# Mutational analysis of a nanobody against 4a-hydroxytetrahydrobiopterin dehydratase

Target, 4a-hydroxytetrahydrobiopterin dehydratase from Pectobacteriaceae: MSDSKNPSPLTDNDIQDLLNEFSNCKMDYSNGVSKVIQKFKFSNYLDSLKFLLLIGNKIDSMQHHPKIICEWDHLTLEWWTHSSRTLTSIDALMVRETQTIFRSFLSNK

Starting nanobody (VHH): QVQLVESGGGLVQAEGSLRLSCLVSGDVTLLGLLGWYRQAPGKQREFVARIGSFDSTRYADSVRGRFTISKDNSKKTLYLQMGSLQPEDTAVYYCRLLYIYEYWGQGTQVTVSS

A model of the two together, with the target as the first chain:
């Protein structure tokens, strides 16, 4: 039973489960840190900005910020936990939260 | 405070069935990774099954085809339907939630007699 105030480091199985769950996610290693790269595609730029605002609300409420790259046809999020310089449970949660928001976003079009 | 409470364990004869429940309480949703693990005496805790946010599932080879994991988001409850139980399924069963933090329940004993 964890009573720590820090998110838990992800096990290899946790990472495997996450990547198997979402085909738009992949691992990347840069600057000595493992990251999850998550890409969302859009048919128009304004929809990508609207989606970005929706996930921005969640990111702010959770106080866990990814690197965000917005291009004309997709939005890329890079997740890792800066304080531990690794992937932790909150990175996996944010991937799942943003996927849920995206699923709802597409359904409401 | 997040709490996970397992229930539904007990003594059952071989080839019998049990349904385990894990009630999740506190300020969390079932968007985290939920799973069942088990630990027999003298052995390491082992993976049994997990269910993802969009209901994707994965099972240990030893239980595939006999156990079914499911969840009810409105009741914040994780389930494990166990069928065709054998003595080697005897263990303490734990539920796990990977959310902001890693959470574990206290476990529920399952004993399968021949």
């Amino acid at each position: 039973m964890s009573d720590s105030k820090n998110p838990s480091p992800l096990t290899d199985n946790d990472i495997q489960d996450l990547l198997n769950e979402f085909s738009n996610c992949k691992m990347d290693y840069s600057n000595g840190v493992s990251k999850v790269i998550q890409k969302f595609k859009f048919s128009n730029y304004l929809d990508s900005l609207k989606f970005l605002l929706l996930i921005g609300n969640k990111i702010d409420s959770m106080q866990h910020h990814p690197k965000i790259i917005c291009e004309w046809d997709h939005l890329t999020l890079e997740w890792w936990t800066h304080s531990s310089r690794t992937l932790t449970s909150i990175d996996a949660l944010m991937v799942r939260e943003t996927q849920t928001i995206f699923r709802s976003f597409l359904s409401n079009k | 405070q997040v709490q996970l409470v397992e229930s539904g364990g007990g003594l059952v004869q071989a080839e019998g069935s049990l349904r385990l429940s894990c009630l999740v309480s506190g300020d969390v949703t079932l968007l985290g990774l939920l799973g069942w693990y088990r630990q027999a005496p003298g052995k390491q805790r082992e993976f049994v099954a997990r269910i993802g946010s969009f209901d994707s599932t994965r099972y240990a080879d030893s239980v595939r085809g006999r156990f079914t994991i499911s969840k009810d988001n409105s009741k914040k409850t994780l389930y494990l339907q166990m069928g065709s139980l054998q003595p080697e399924d005897t263990a303490v069963y734990y539920c796990r939630l990977l959310y902001i933090y890693e959470y574990w329940g206290q476990g529920t004993q399952v004993t399968v007699s021949s």

The site was largely helical. It combined acidic target residues (Asp14, Asp17, Glu21, Glu97) with basic ones (Arg96, Arg103) and nonpolar ones (Phe22, Met62, Leu93). In the starting design, CDR1 lay against target Arg96, Glu97 and Thr100, while CDR2 stretched from target Asp17 to Arg103. CDR3 met target Asp14, Met62, Ser89, Leu93 and the loop from Lys5 to Pro7.

All structures and effects described here are predictions from a structural model, plausible but not verified by experiment. Numbering is sequential along each chain and follows no antibody scheme, and every mutation was made in the binder.

## 1. Gly32→Lys and Ser53→Arg

Gly32→Lys and Ser53→Arg were examined together, and predicted binding was greatly diminished. Gly32 had only grazed target Leu93 and Arg96, while Ser53 had rested against target Arg96 and made a backbone hydrogen bond to target Glu21. The candidate could not be placed reliably. Two long, positive side chains may have been crowded or repelled near that arginine. The starting design remained the current lead.

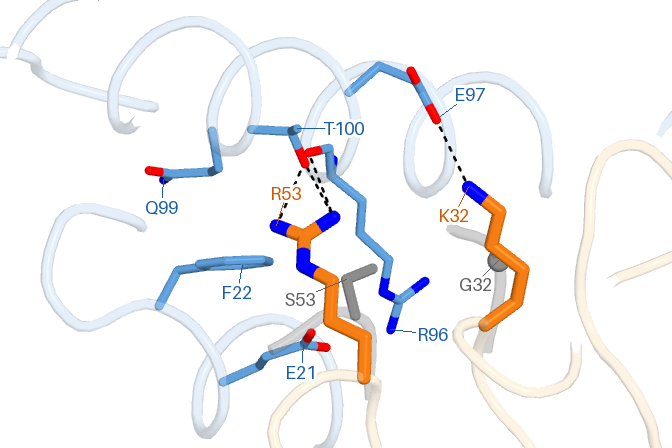
Gly32→Lys and Ser53→Arg near target Glu21, Arg96 and Glu97, with old side chains in gray, new ones in orange and target residues in blue. These views use one predicted model apiece and draw its polar contacts as dashes; the description keeps to bonds found in a majority of the models.

## 2. Leu31→His

Modeling suggested that, upon Leu31→His in CDR1, the binder gained affinity. Leucine had lain against target Glu97 and Thr100. Histidine kept the Glu97 contact and added a hydrogen bond to it, although binder Ser53 lost its packing against target Arg96. A polar ring probably suited the carboxylate better than a hydrocarbon did. This candidate became the current lead.

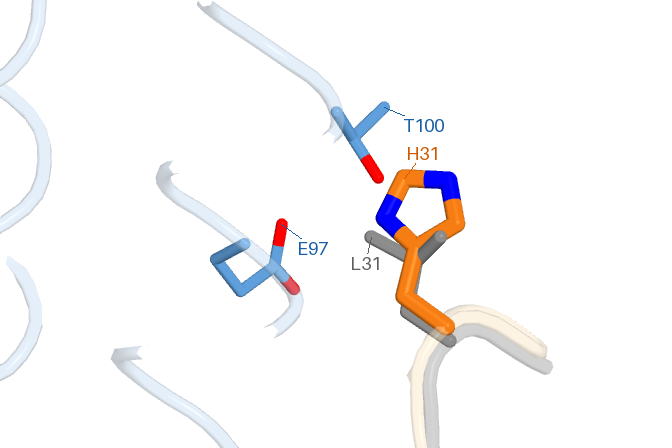
Leu31→His beside target Glu97 and Thr100.

## 3. Phe54→Asn and Tyr99→Lys

Carrying Phe54→Asn and Tyr99→Lys, the binder was predicted to bind far less readily. Phe54 in CDR2 had nestled among target Phe22, Gln99, Thr100 and Arg103, and Tyr99 in CDR3 had covered target Leu93. No dependable binding mode emerged, plausibly because both aromatic surfaces were removed at once. Neither mutation was kept.

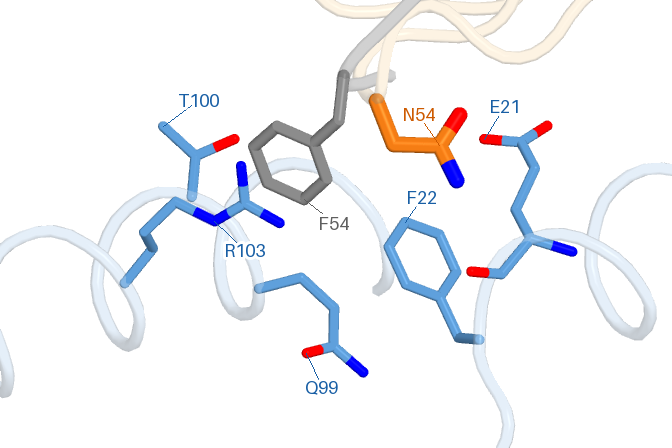
Phe54→Asn, overlaid on the earlier design's pose, with target Phe22, Gln99, Thr100 and Arg103.

## 4. Phe54→Tyr

Phe54→Tyr alone was expected to make the binder less potent at binding than the current lead. Tyrosine still touched target Phe22 and Arg103, but packing against target Gln99 and Thr100 gave way to hydrogen bonds with their backbone. These bonds apparently did not repay the lost packing or the cost of taking a hydroxyl out of water. Phe54 was retained.

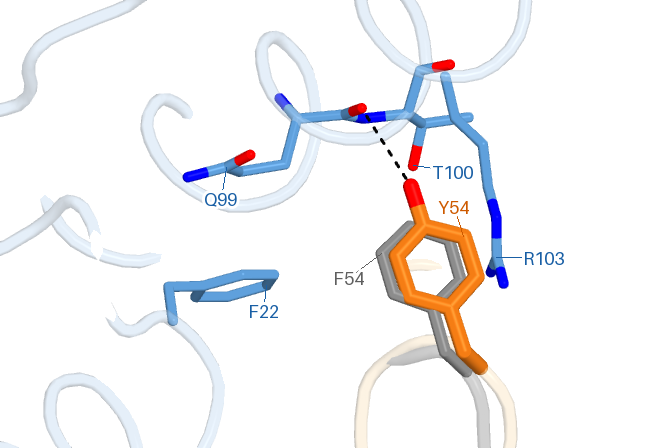
Phe54→Tyr among target Phe22, Gln99, Thr100 and Arg103.

## 5. His31→Lys and Leu98→Phe

For computed binding, His31→Lys with Leu98→Phe was strongly detrimental. His31 had hydrogen-bonded to target Glu97, and Leu98 in CDR3 had fitted against target Asp14 and Ser89. The new complex was too uncertain to interpret. Lysine could in principle pair with the glutamate, so the bulk of phenylalanine was a plausible cause, but the two effects were not separated. Both mutations were dropped.

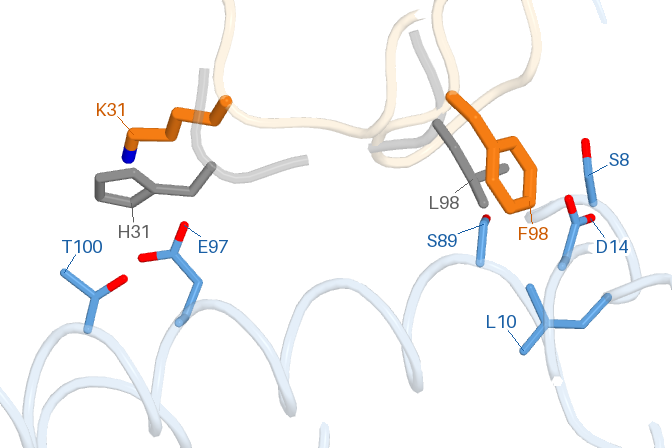
His31→Lys and Leu98→Phe with target Leu10, Asp14, Ser89 and Glu97.

## 6. Gly32→Val and Leu33→Asp

When Gly32→Val and Leu33→Asp were examined, predicted binding was essentially unaffected. Valine, like glycine, only brushed target Leu93 and Arg96. Asp33 gave up leucine's contact with target Arg96 and sat near the like charge of target Asp17, and binder His31 lost its hold on target Glu97.

Gains in CDR2 may have compensated. Binder Arg50 formed a salt bridge and Phe54 a backbone hydrogen bond, both with target Glu21, while Ser53 again met target Arg96. The current lead was unchanged.

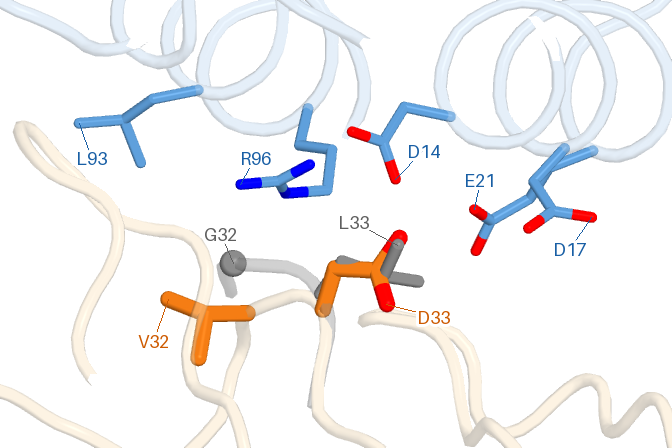
Gly32→Val and Leu33→Asp near target Asp17, Glu21, Leu93 and Arg96.

## 7. Arg50→Asn and Ser56→Lys

Upon Arg50→Asn and Ser56→Lys in CDR2, the modeled binder gained affinity. Position 50 exchanged packing and a salt bridge with target Asp17 for a hydrogen bond. Ser56 had scarcely reached target Glu21, whereas lysine lay along target Asn20 and Glu21. The pair moved a positive charge along an acidic patch and extended the contact surface, though neither mutation could be credited alone. Both joined His31 in the current lead.

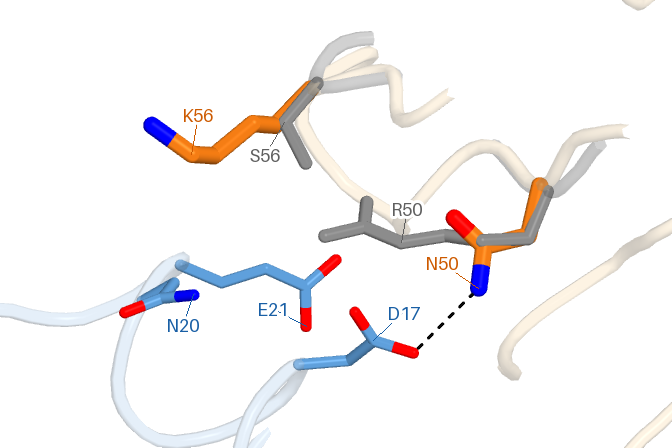
Arg50→Asn and Ser56→Lys facing target Asp17, Asn20 and Glu21.

## 8. Arg58→Ile and Tyr99→Trp

With Arg58→Ile and Tyr99→Trp, the binder was expected to bind much less readily. Isoleucine touched target Asp17 and Asn20 but could not reproduce arginine's salt bridge to Asp17. Tryptophan met target Leu93, as tyrosine had. The lost charge pair was the most visible explanation, although the larger ring may also have contributed. Added contacts from binder Asn50 and Phe54 did not rescue the candidate, which was set aside.

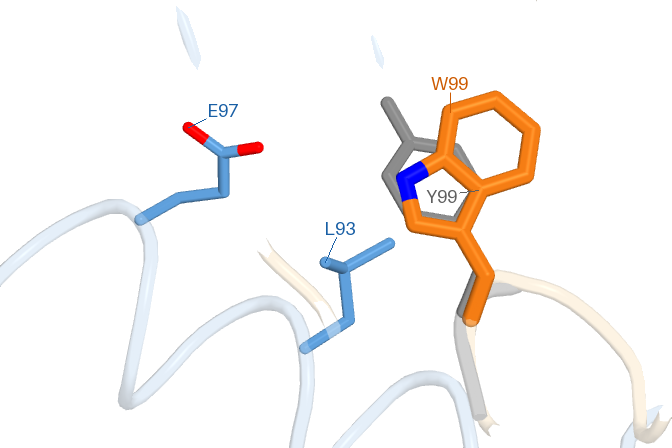
Tyr99→Trp beside target Leu93 and Glu97.

## 9. Gly32→Ser and Phe54→Tyr

Gly32→Ser with Phe54→Tyr gave a binder predicted to be less potent than the current lead. Serine remained at the fringe of target Leu93 and Arg96, and tyrosine again lost the packing against target Gln99 and Thr100. In CDR1, His31 shifted from target Glu97 to Thr100, Thr29 hydrogen-bonded to that glutamate instead, and Leu33 left target Arg96. The outcome resembled that of Tyr54 alone, and the pair was not adopted.

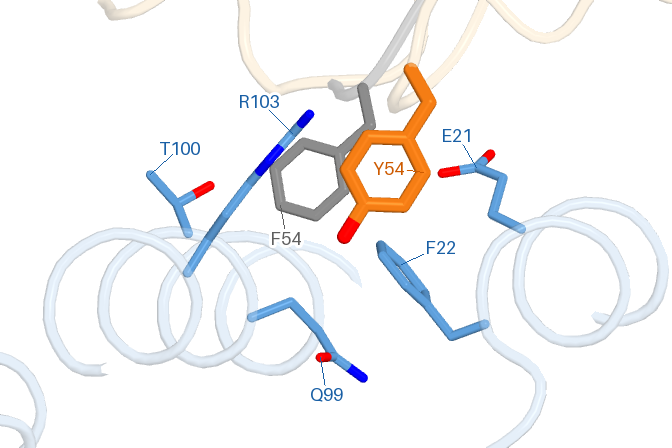
Phe54→Tyr with target Glu21, Phe22, Gln99, Thr100 and Arg103.

## 10. Arg58→His and Leu98→Asn

As far as predicted binding went, Arg58→His with Leu98→Asn was highly detrimental. Arg58 had paired with target Asp17, and Leu98 had contacted target Leu10, Asp14 and Ser89. The model found no convincing placement for the candidate. A shorter, mostly neutral histidine would be unlikely to keep the salt bridge, and asparagine would offer less nonpolar surface than leucine. The current lead stood.

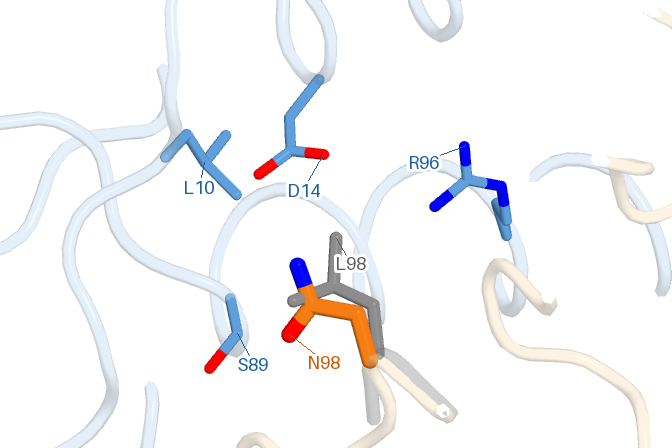
Leu98→Asn near target Leu10, Asp14, Ser89 and Arg96.

## 11. Phe54→His and Tyr99→Glu

Phe54→His and Tyr99→Glu were examined next, and computed binding fell sharply. Histidine kept phenylalanine's contacts with target Phe22, Gln99 and Arg103, but hydrogen-bonded to target Thr100 in place of packing. Glutamate still touched target Leu93, putting a charge where a ring had been. Binder Lys56 traded its packing for a hydrogen bond to the backbone of target Asn20. Greater polarity at two packing positions probably contributed, and both mutations were discarded.

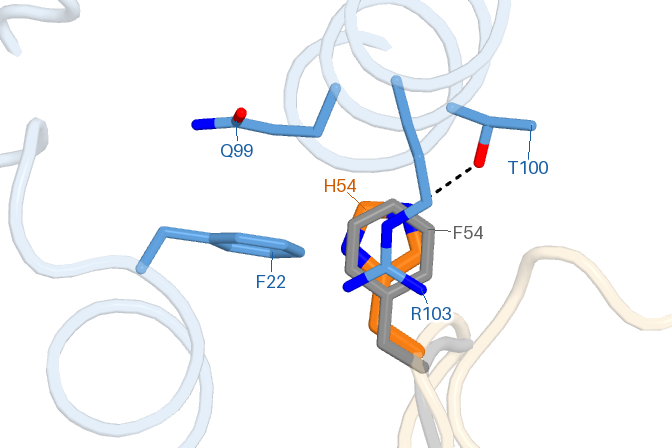
Phe54→His among target Phe22, Gln99, Thr100 and Arg103.

## 12. Leu33→Tyr

Modeling indicated that, upon Leu33→Tyr, the binder lost much affinity. Leucine had leaned on target Arg96. Tyrosine additionally reached target Asp17 and Leu18 and hydrogen-bonded to the Leu18 backbone. Other contacts also appeared, although binder His31 lost its packing against target Glu97. The contacts did not explain so large a loss, though the ring may have been too bulky here. Leu33 was retained.

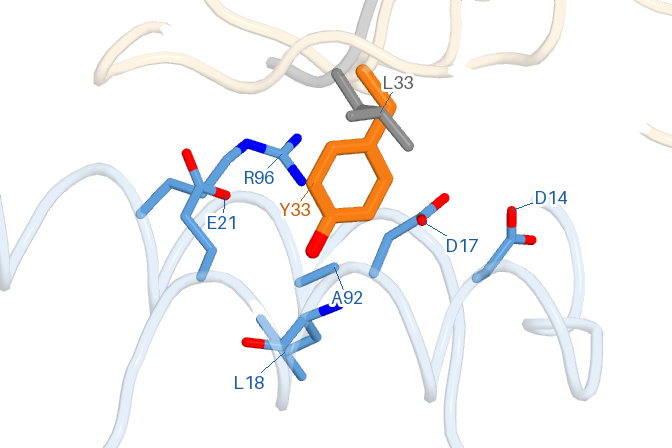
Leu33→Tyr near target Asp17, Leu18 and Arg96.

## 13. Gly52→Tyr and Ile100→Asn

Bearing Gly52→Tyr and Ile100→Asn, the binder was predicted to bind far less readily. Gly52 had made only glancing contact with target Glu21. Tyrosine pressed against target Asp17 and Glu21 and hydrogen-bonded to Asp17, but binder Lys56 lost its packing nearby. Asn100 kept the backbone hydrogen bond to target Ser89 but lost isoleucine's contact with target Met62. Crowding in CDR2, lost nonpolar contact in CDR3, or both could have been responsible. The candidate was not carried forward.

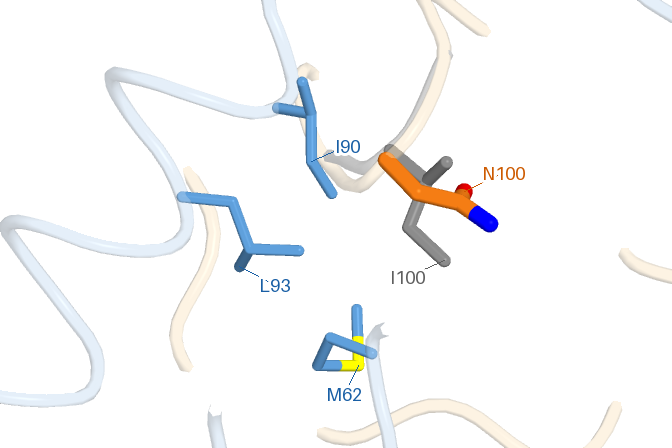
Ile100→Asn beside target Met62, Ile90 and Leu93.

## 14. Gly52→Glu and Phe54→Gly

Gly52→Glu with Phe54→Gly was expected to leave the binder far less potent than the current lead. No trustworthy complex was obtained. Glycine removed the ring that had engaged target Phe22, Gln99, Thr100 and Arg103, and glutamate at position 52 would probably have faced the like charge of target Glu21. Neither mutation was kept.

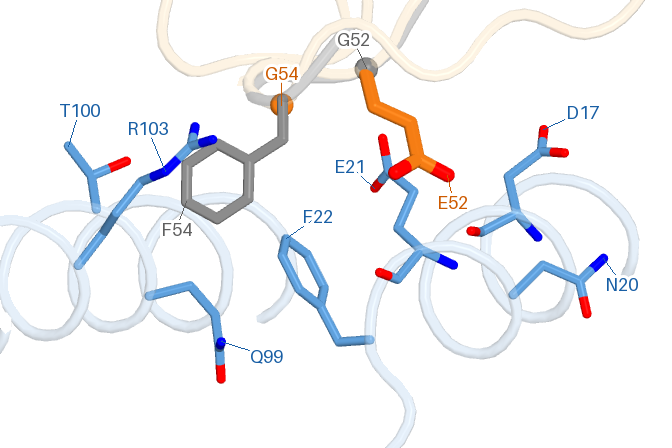
Gly52→Glu and Phe54→Gly, overlaid on the earlier design's pose, with target Asp17, Glu21, Phe22 and Arg103.

## 15. Ser53→Ala and Phe54→Tyr

For modeled binding, Ser53→Ala with Phe54→Tyr was roughly neutral. Alanine rested against target Arg96, as serine did in the current lead, and added a backbone hydrogen bond to target Glu21. Tyrosine touched target Phe22, Gln99 and Arg103 and bonded to the Gln99 backbone, but lost target Thr100. Because Tyr54 had been unfavorable earlier, alanine may have offset its cost. The current lead was unchanged.

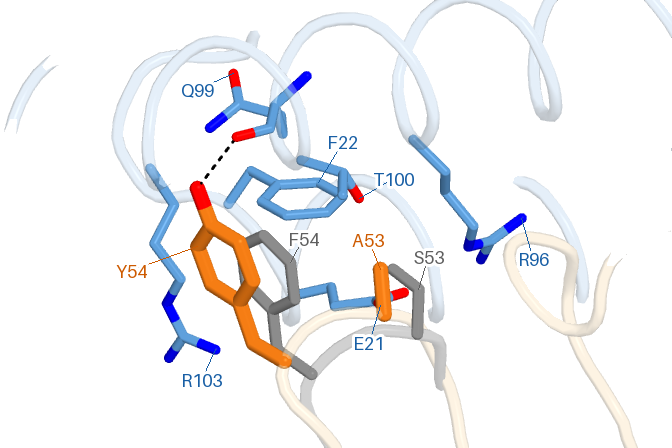
Ser53→Ala and Phe54→Tyr with target Glu21, Phe22, Arg96, Gln99 and Arg103.

## 16. Ser53→Ala and Ile100→Val

Ser53→Ala was examined with Ile100→Val, and predicted binding was enhanced. Alanine kept the contact with target Arg96, and the backbones of binder Ala53 and Phe54 both gained hydrogen bonds to target Glu21. Valine preserved the backbone bond to target Ser89, while its nonpolar contact moved from target Met62 to Leu93. Better seating of either loop could have explained the gain. Both mutations were adopted.

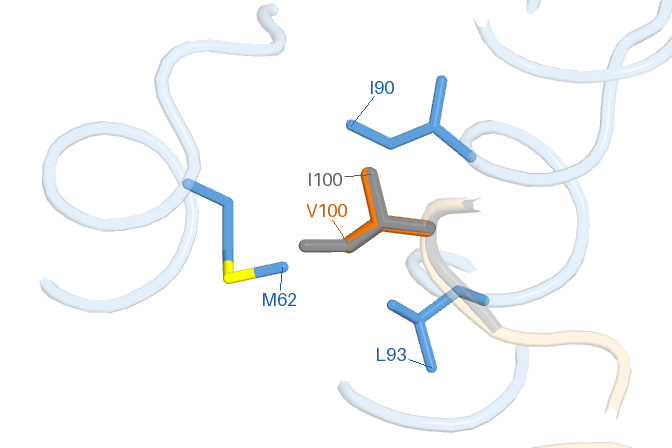
Ile100→Val beside target Met62, Ile90 and Leu93.

## The resulting design

Candidate 16 was the best overall and was predicted to bind far better than the starting design. It carried Leu31→His, Arg50→Asn, Ser53→Ala, Ser56→Lys and Ile100→Val.

Final sequence: QVQLVESGGGLVQAEGSLRLSCLVSGDVTLHGLLGWYRQAPGKQREFVANIGAFDKTRYADSVRGRFTISKDNSKKTLYLQMGSLQPEDTAVYYCRLLYVYEYWGQGTQVTVSS

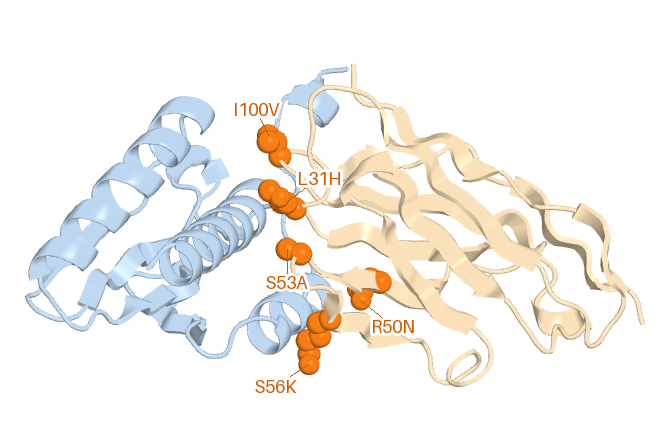
The whole final complex, with the target in pale blue, the binder in pale orange and side chains that differ from the start as orange spheres.

## What this target wants from a binder

The predictions favored phenylalanine at binder position 54, against target Phe22, Gln99, Thr100 and Arg103, where even tyrosine was unfavorable on its own. In CDR1, they favored a hydrogen-bonding histidine at 31 facing target Glu97, and leucine over a large ring at 33. These preferences were the clearest, since each was tested by a single mutation.

Evidence elsewhere came from paired mutations. Along target Asp17, Asn20 and Glu21, the favored binder presented polar Asn50, basic Lys56 and Arg58, and small Gly52 and Ala53, with its backbone bonding to the glutamate. In CDR3, it had aliphatic Leu98, aromatic Tyr99 and compact, nonpolar Val100. Two contacts were present in both the starting and final designs but never tested by mutation: the salt bridge from binder Arg96 to target Asp14, and binder Tyr101 against target Lys5 to Pro7.

The predictions disfavored candidates that placed long or bulky side chains at binder positions 32, 52 or 53, removed Arg58, replaced Leu98 or Tyr99, or made position 54 or 100 more polar. Extra contacts alone were a poor guide, since several candidates gained hydrogen bonds yet lost predicted affinity.